Scientist: Which surface does this minibinder cover? Its target is 2,5-diamino-6-ribosylamino-4(3H)-pyrimidinone 5'-phosphate reductase from Methanomicrobia.

The target sequence is MVGIGTVLSDDPSLTVKSEEFRKERRDTGKDENPIRIVADSLARTPVDADILMKGAGRRVILVSGSAPGVRLDGLREAGAEIVVTGEHRVDLVSALGRLYEMGVRRLMVEGGGSLNWSLLSHGLVDTVYVYVGNIILGGGSSPTLADGTGFSGIDGACQLELISLEQMDKGFVVEWQVK

The starting binder is METPKEIIKRQLKLFYKYVRERVREKYGDPKNDDDTLGAERDVDNMKLSGIFIHILLFIYIKN

The predicted pose of the binder on its target:
């Protein structure tokens, strides 16, 4: 799952890139790509976005009741399934319930910062995985884990339990459980 | 000599594989089309700055 900001910035396809994993999915009778989901309150996903145009499999757009009907029609015509929750913004608690009814159990969220913040602030996240590589790119801004209004004070902050820290290639991976 | 882009592509593949394996270990293997594991970002389209960092959140959906 990604947020609309990531779709508009990076145009991700969210396809399976590993041939080994594609083969495993085929061998178990699954589509080569998993269900691919965009959180998009106002249905701003372009109808020609790579997530809609590239690869086989189901695409789900989570929208709010404020999403314009003409945009929903365009997304349906492009082959997306539409799930409506909330009035002005996607109600992520309700949306996860709808995804459960569709058979989704293991949900990977691949950003961006606004979506990550919304999920963390609602207590919906179980585990956080971070890779830190050995590459410095520079630039005007760095990726953030979560963007939003923030928690009130240090006592309201999201706490994590460190599960593991391991070197991986020339970088490292960290796994945290959300408390 | 391996380019920075080639290094990032390799590191992301290793990271996605690690996360998929950890999720399977903790939450079991999928028996239906009930997950989003294996979906990966495309490095060529990613907007990257600062030190290379990639972040994944995992949710086990219960009802």
């Amino acid at each position: 799952m990604v947020g609309i900001g990531t779709v508009l910035s990076d145009d991700p396809s969210l396809t399976v890139k590993s041939e080994e994993f594609r083969k495993e999915r085929r061998d178990t009778g699954k589509d080569e790509n998993p269900i691919r989901i965009v959180a998009d309150s106002l249905a701003r996903t372009p109808v020609d976005a790579d997530i809609l145009m590239k690869g086989a499999g189901r695409r789900v757009i989570l929208v709010s009741g404020s999403a314009p009907g003409v945009r929903l029609d365009g997304l349906r015509e492009a082959g997306a399934e539409i799930v409506v929750t909330g009035e002005h913004r996607v109600d992520l608690v309700s949306a996860l319930g709808r995804l459960y009814e569709m058979g989704v159990r293991r949900l990977m969220v691949e950003g961006g910062g606004s979506l990550n913040w919304s999920l963390l602030s609602h207590g919906l996240v179980d585990t956080v995985y971070v890779y830190v590589g050995n590459i410095i790119l520079g630039g005007g801004s760095s990726p953030t884990l979560a963007d939003g209004t923030g928690f009130s004070g240090i006592d309201g902050a999201c706490q994590l339990e460190l599960i593991s820290l391991e070197q991986m290639d020339k970088g490292f991976v960290v796994e945290w459980q959300v408390k | 000599m391996e380019t920075p882009k080639e290094i990032i592509k390799r590191q992301l593949k290793l990271f996605y594989k690690y996360v998929r394996e950890r999720v399977r270990e903790k939450y079991g293997d999928p028996k239906n089309d009930d997950d989003t594991l294996g979906a990966e970002r495309d490095v060529d389209n990613m907007k990257l700055s600062g030190i290379f960092i990639h972040i994944l959140l995992f949710i086990y959906i219960k009802n």

Colleague: It covers several strands and their surrounding loops and helices. The binder's helix lies across the target's Y129 and Y131, while its strand pairs with the target's backbone. All structures and binding effects here come from computation, not measurement.

Scientist: Does L to F at binder position 48 damage the interface?

Colleague: No, binding is predicted to benefit, making this the best design so far. Both loop residues rest against the target's L137, and the larger ring may cover that hydrophobic side chain better.

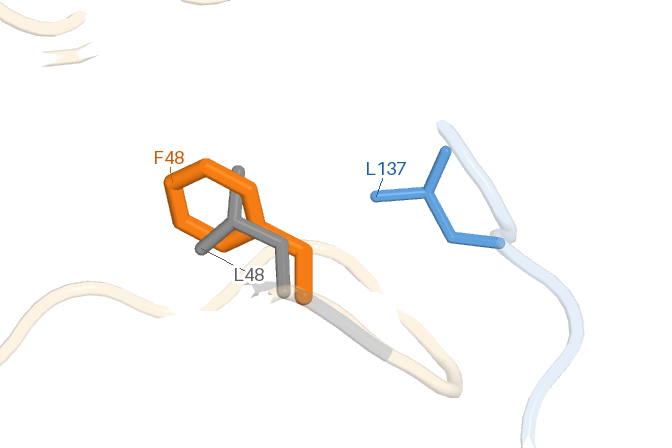
L to F at position 48 beside the target's L137, with the old side chain gray, the new one orange and target residues blue. The close-ups each come from a single predicted structure, whose polar contacts are dashed; the discussion ignores those that don't recur across predictions.

Scientist: Could R to L at position 10 with I to T at position 51 tighten the hold?

Colleague: No, the predicted hold stays similar, so neither is kept. A salt bridge to the target's D169 goes and packing on its V132 fades, suggesting both contacts are dispensable.

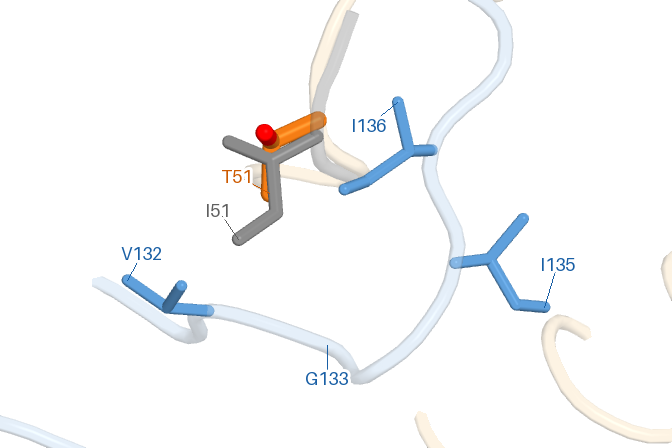
I to T at position 51, with the target's V132, G133, I135 and I136.

Scientist: Does a variant with F to M at position 52, L to I at 57 and F to Y at 58 hold on more tightly?

Colleague: Seemingly not; its modelled grip loosens. Backbone pairing survives, but position 57 trades the target's V128 for V109, and 58 loses its L107. The strand may fit less well, though no substitution is isolated.

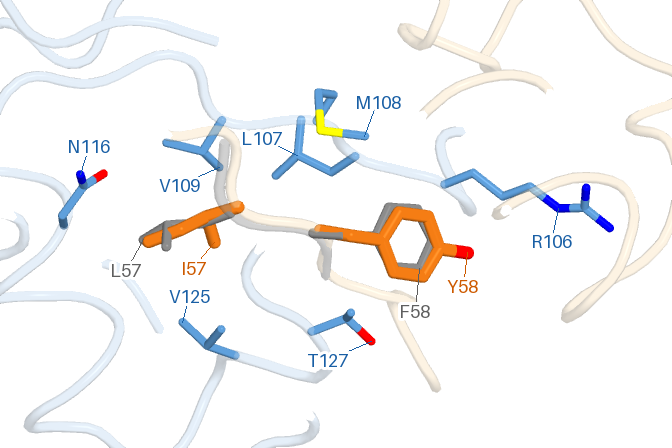
L to I at position 57 and F to Y at 58, with the target's R106, L107, M108 and V109.

Scientist: Would L to F at position 56 with F to W at 58 be a step backward?

Colleague: Yes, predicted binding worsens. Both keep their contacts, but the binder's V23, P30 and L37 stop packing on the target's R106. The extra bulk may displace these neighbors.

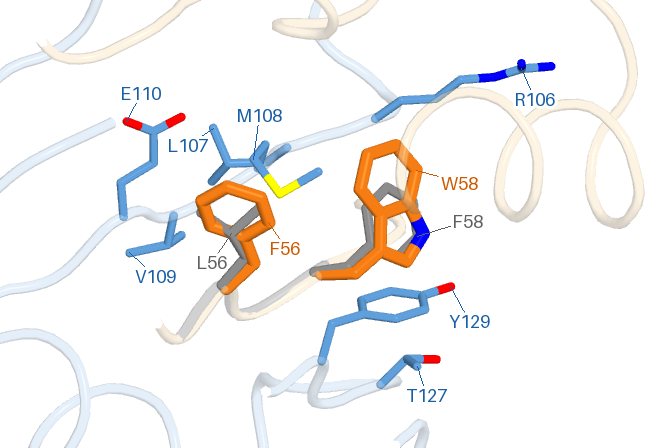
L to F at position 56 and F to W at 58, with the target's R106, M108, E110 and Y129.

Scientist: Suppose we had N to D at position 32. Would the binder be poorer?

Colleague: No, it is predicted to be about as good, and N stays. Either loop residue only grazes the target's K30, so the new charge probably has little to work with.

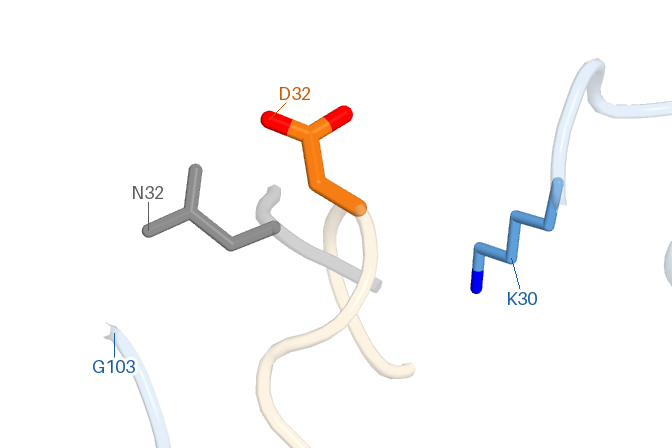
N to D at position 32, with the target's K30 and G103.

Scientist: Would R to N at position 22, N to R at 45 and F to N at 52 compromise the hold?

Colleague: Unlikely; the computed hold stays about the same, and none is kept. Position 22 swaps its salt bridge with the target's E175 for a hydrogen bond, while 45 gains bridges to the target's D11 and D50. Position 52 leaves the target's Y131 but retains its backbone bonds. Gains and losses may cancel.

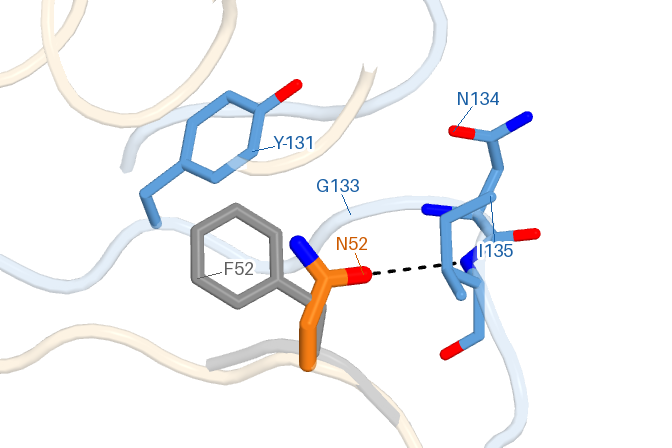
F to N at position 52, with the target's Y131, G133, N134 and I135.

Scientist: Do V to S at position 19 and F to L at 52 harm the interface?

Colleague: No, predicted binding holds, without earning either a place. Serine loses the target's M108, and leucine packs on its I135 instead of Y131. Position 52 again keeps its backbone bonds, which may matter more than its ring.

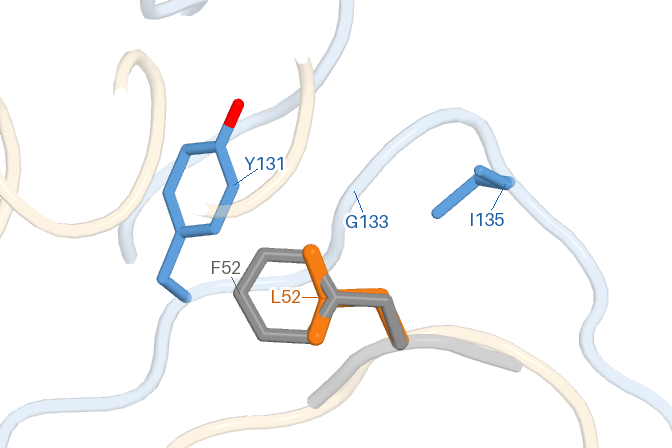
F to L at position 52, with the target's Y131, G133 and I135.

Scientist: Could K to F at position 13, E to R at 21 and M to L at 46 give a tighter hold?

Colleague: Yes, a tighter hold is predicted, and all three join the best design so far. Lysine had no lasting contact, whereas phenylalanine packs on the target's S18, E20 and F21. The binder's Y16 and K17 also reach that F21. This cluster is a plausible cause, since the new residues at 21 and 46 make no stable contact, but the three are never separated.

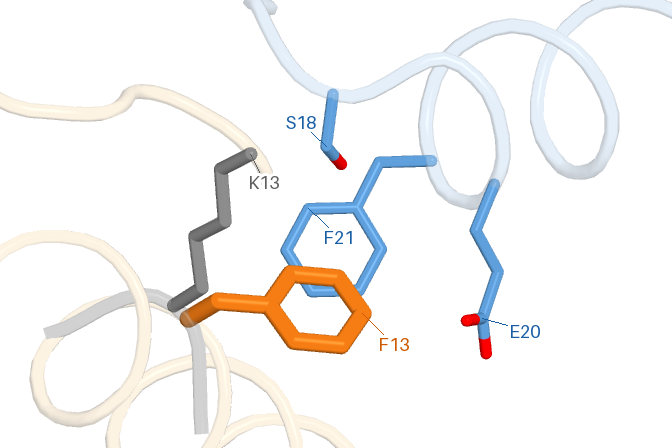
K to F at position 13, with the target's S18, E20 and F21.

Scientist: Does a variant with F to D at position 15, R to E at 20 and Y to W at 27 grip more tightly?

Colleague: Seemingly not; its predicted grip is far looser, with no reliable placement from which to read new contacts. The old F15 sat against the target's Y129, V130, Y131 and V173, a hydrophobic patch likely to resist a charge. The old R20 paired with the target's E24, which glutamate could repel. Position 27 had little contact to lose.

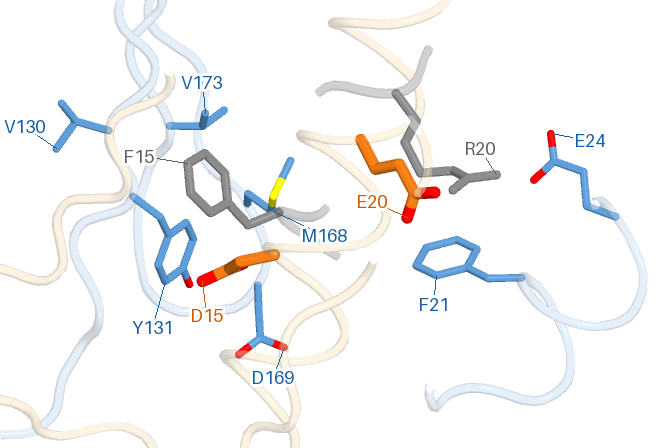
F to D at position 15 and R to E at 20, laid onto the earlier design's pose, with the target's F21, E24, Y131 and V173.

Scientist: Would D to K at position 34 with D to E at 42 set the binder back?

Colleague: No, it is a predicted step forward and becomes the best design so far. Position 34 gives up a salt bridge with the target's R58, but escapes repulsion from its D31 and gains a backbone bond to its G103. Position 42, which only packed on the target's K17, now forms a salt bridge there and hydrogen bonds to its S13. Either could contribute.

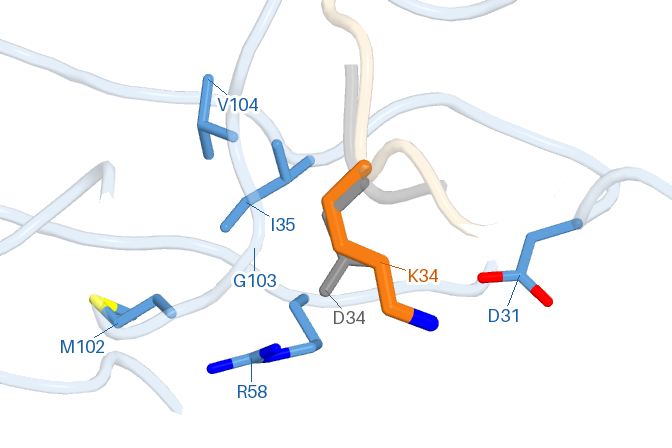
D to K at position 34, with the target's D31, R58, G103 and V104.

Scientist: Suppose I to R at position 59 were present. Would binding be poorer?

Colleague: No, about as good in the prediction, so I59 stays. Arginine loses packing on the target's L96, L119 and V125, but a new salt bridge to its D126 may compensate.

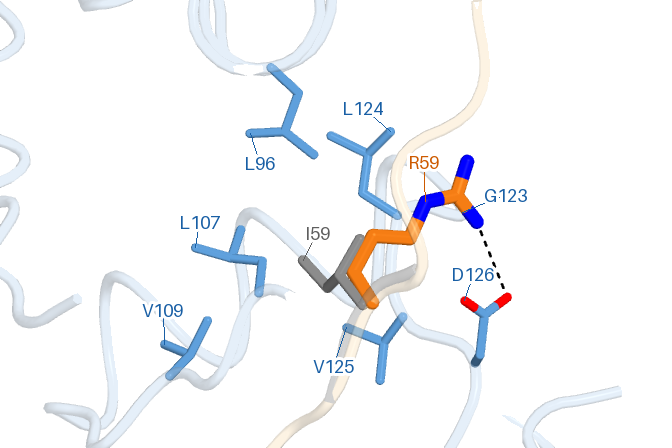
I to R at position 59, with the target's L96, L107, V125 and D126.

Scientist: Would E to Q at position 42 compromise the hold?

Colleague: Unlikely; the modelled hold is similar, and E stays. Glutamine still packs on the target's K17 but loses the salt bridge and the bonds to its S13, so those appear unnecessary.

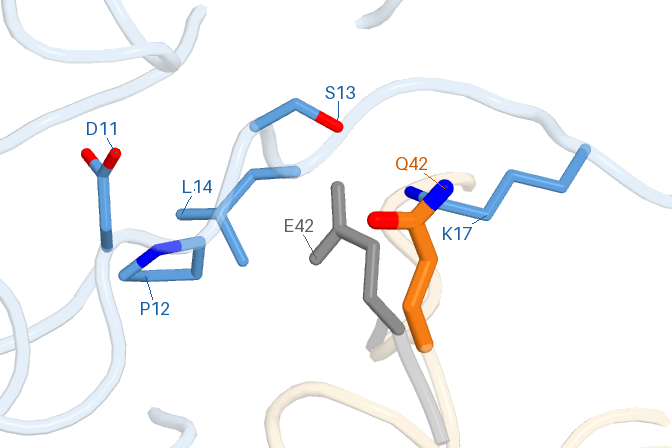
E to Q at position 42, with the target's P12, S13 and K17.

Scientist: Do F to V at position 15, H to Q at 54 and L to F at 56 damage the interface?

Colleague: No, binding is expected to hold, though none is adopted. Valine keeps only the target's Y131, position 56 adds packing on its Y129, and the strand stays paired. A smaller hydrophobic residue thus seems tolerable at 15. Tolerance at 56 also casts suspicion on the earlier tryptophan at 58.

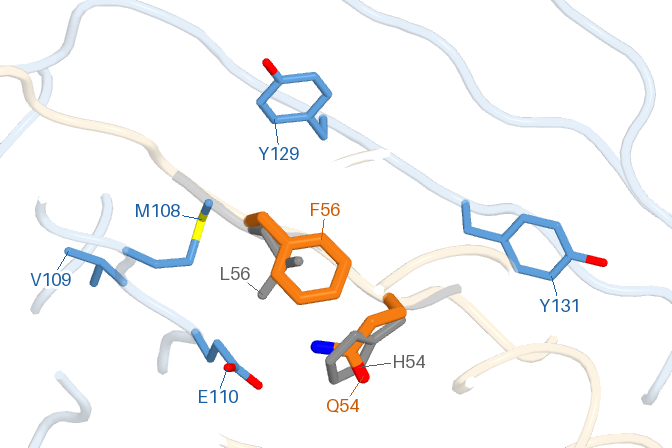
H to Q at position 54 and L to F at 56, with the target's M108, E110, Y129 and Y131.

Scientist: Could R to I at position 20 with L to W at 56 strengthen the hold?

Colleague: No, the predicted hold is similar, and both are left out. Position 20 loses the target's F21 and E24, but also sheds repulsion from its R25. Tryptophan keeps leucine's contacts with the target's M108 and E110, suggesting room for bulk.

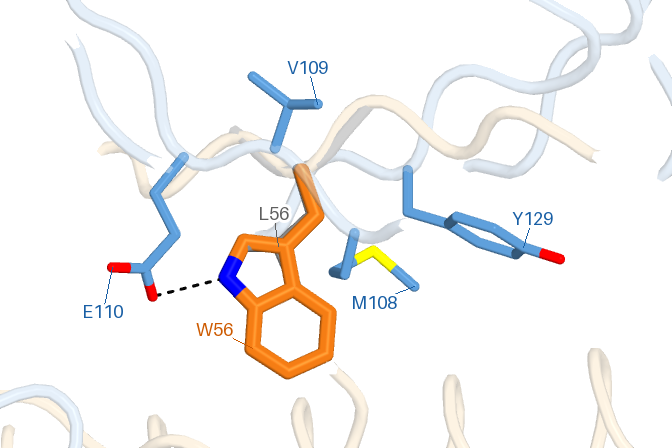
L to W at position 56, with the target's M108, E110 and Y129.

Scientist: Does the variant with Q to H at position 11 hold on more tightly?

Colleague: Seemingly not; its computed grip loosens. Glutamine hydrogen bonds to the target's Y131, N134 and D169, while histidine misses N134. The rigid ring probably cannot satisfy all three.

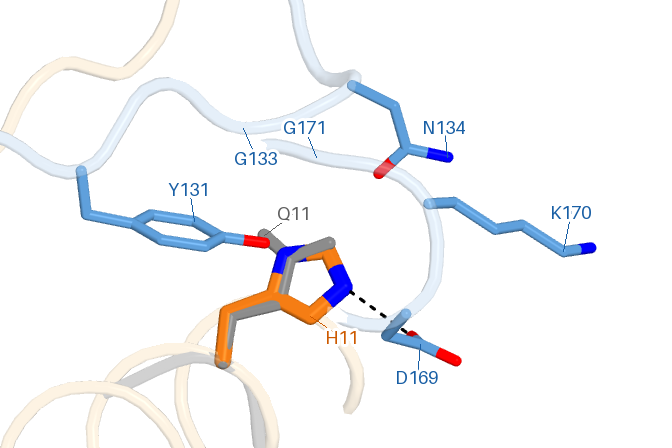
Q to H at position 11, with the target's Y131, N134 and D169.

Scientist: Would Y to W at position 18, K to M at 26 and K to H at 47 be a step backward?

Colleague: No, the prediction is more like standing still, so none is kept. Tryptophan trades hydrogen bonds to the target's S164 and E175 for one to its E166, and histidine gains one to its D10. Methionine loses the salt bridge to the target's E175, perhaps offsetting any gain.

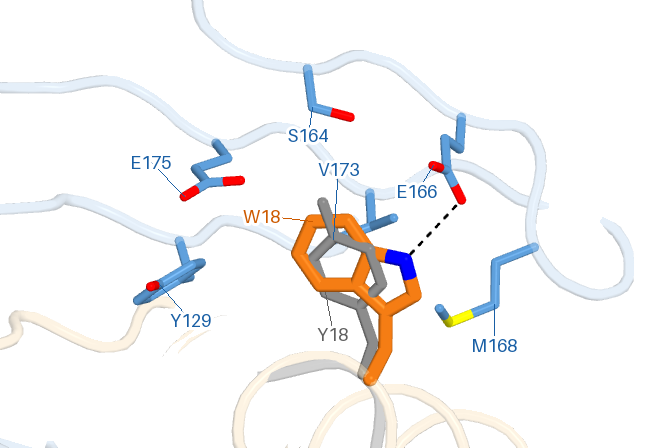
Y to W at position 18, with the target's Y129, S164, E166 and E175.

Scientist: Suppose we had Y to F at position 27 and D to K at 35. Would the binder be poorer?

Colleague: Yes, a poorer one is predicted. Position 27 trades packing on the target's R106 for a backbone bond. Position 35 loses salt bridges to the target's R25 and K30, and reversing the charge near those basic residues is the likelier, though unisolated, cause.

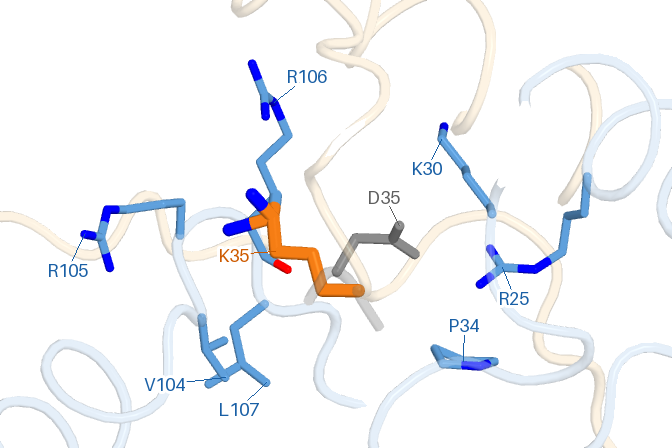
D to K at position 35, with the target's R25, K30 and V104.

Scientist: Which design comes out best overall?

Colleague: The one carrying F13, R21, K34, E42, L46 and F48, predicted to bind far better than the start.

Its sequence is METPKEIIKRQLFLFYKYVRRRVREKYGDPKNDKDTLGAEREVDNLKFSGIFIHILLFIYIKN

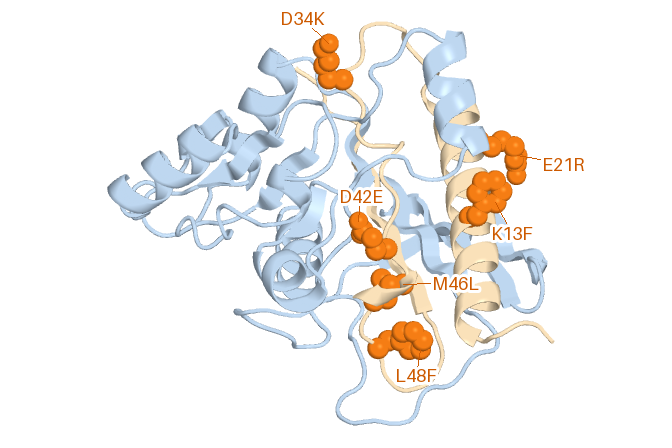
The final complex, with the target pale blue, the binder pale orange and side chains that differ from the start as orange spheres.

Scientist: What does this target want from a binder?

Colleague: The predictions favor a largely hydrophobic strand at positions 53 to 60, paired with the target's backbone and retaining L57 and F58. In the helix they favor glutamine at 11, a hydrophobic residue at 15 and, tentatively, an aromatic at 13 beside the target's F21. In the loop they favor phenylalanine at 48, aspartate at 35 and lysine at 34 alongside glutamate or glutamine at 42. Positions 52 and 56 accept some variety.

They argue against histidine at 11 and, less certainly because these came with other substitutions, against larger rings at 58, acidic residues at 15 and 20, and lysine at 35.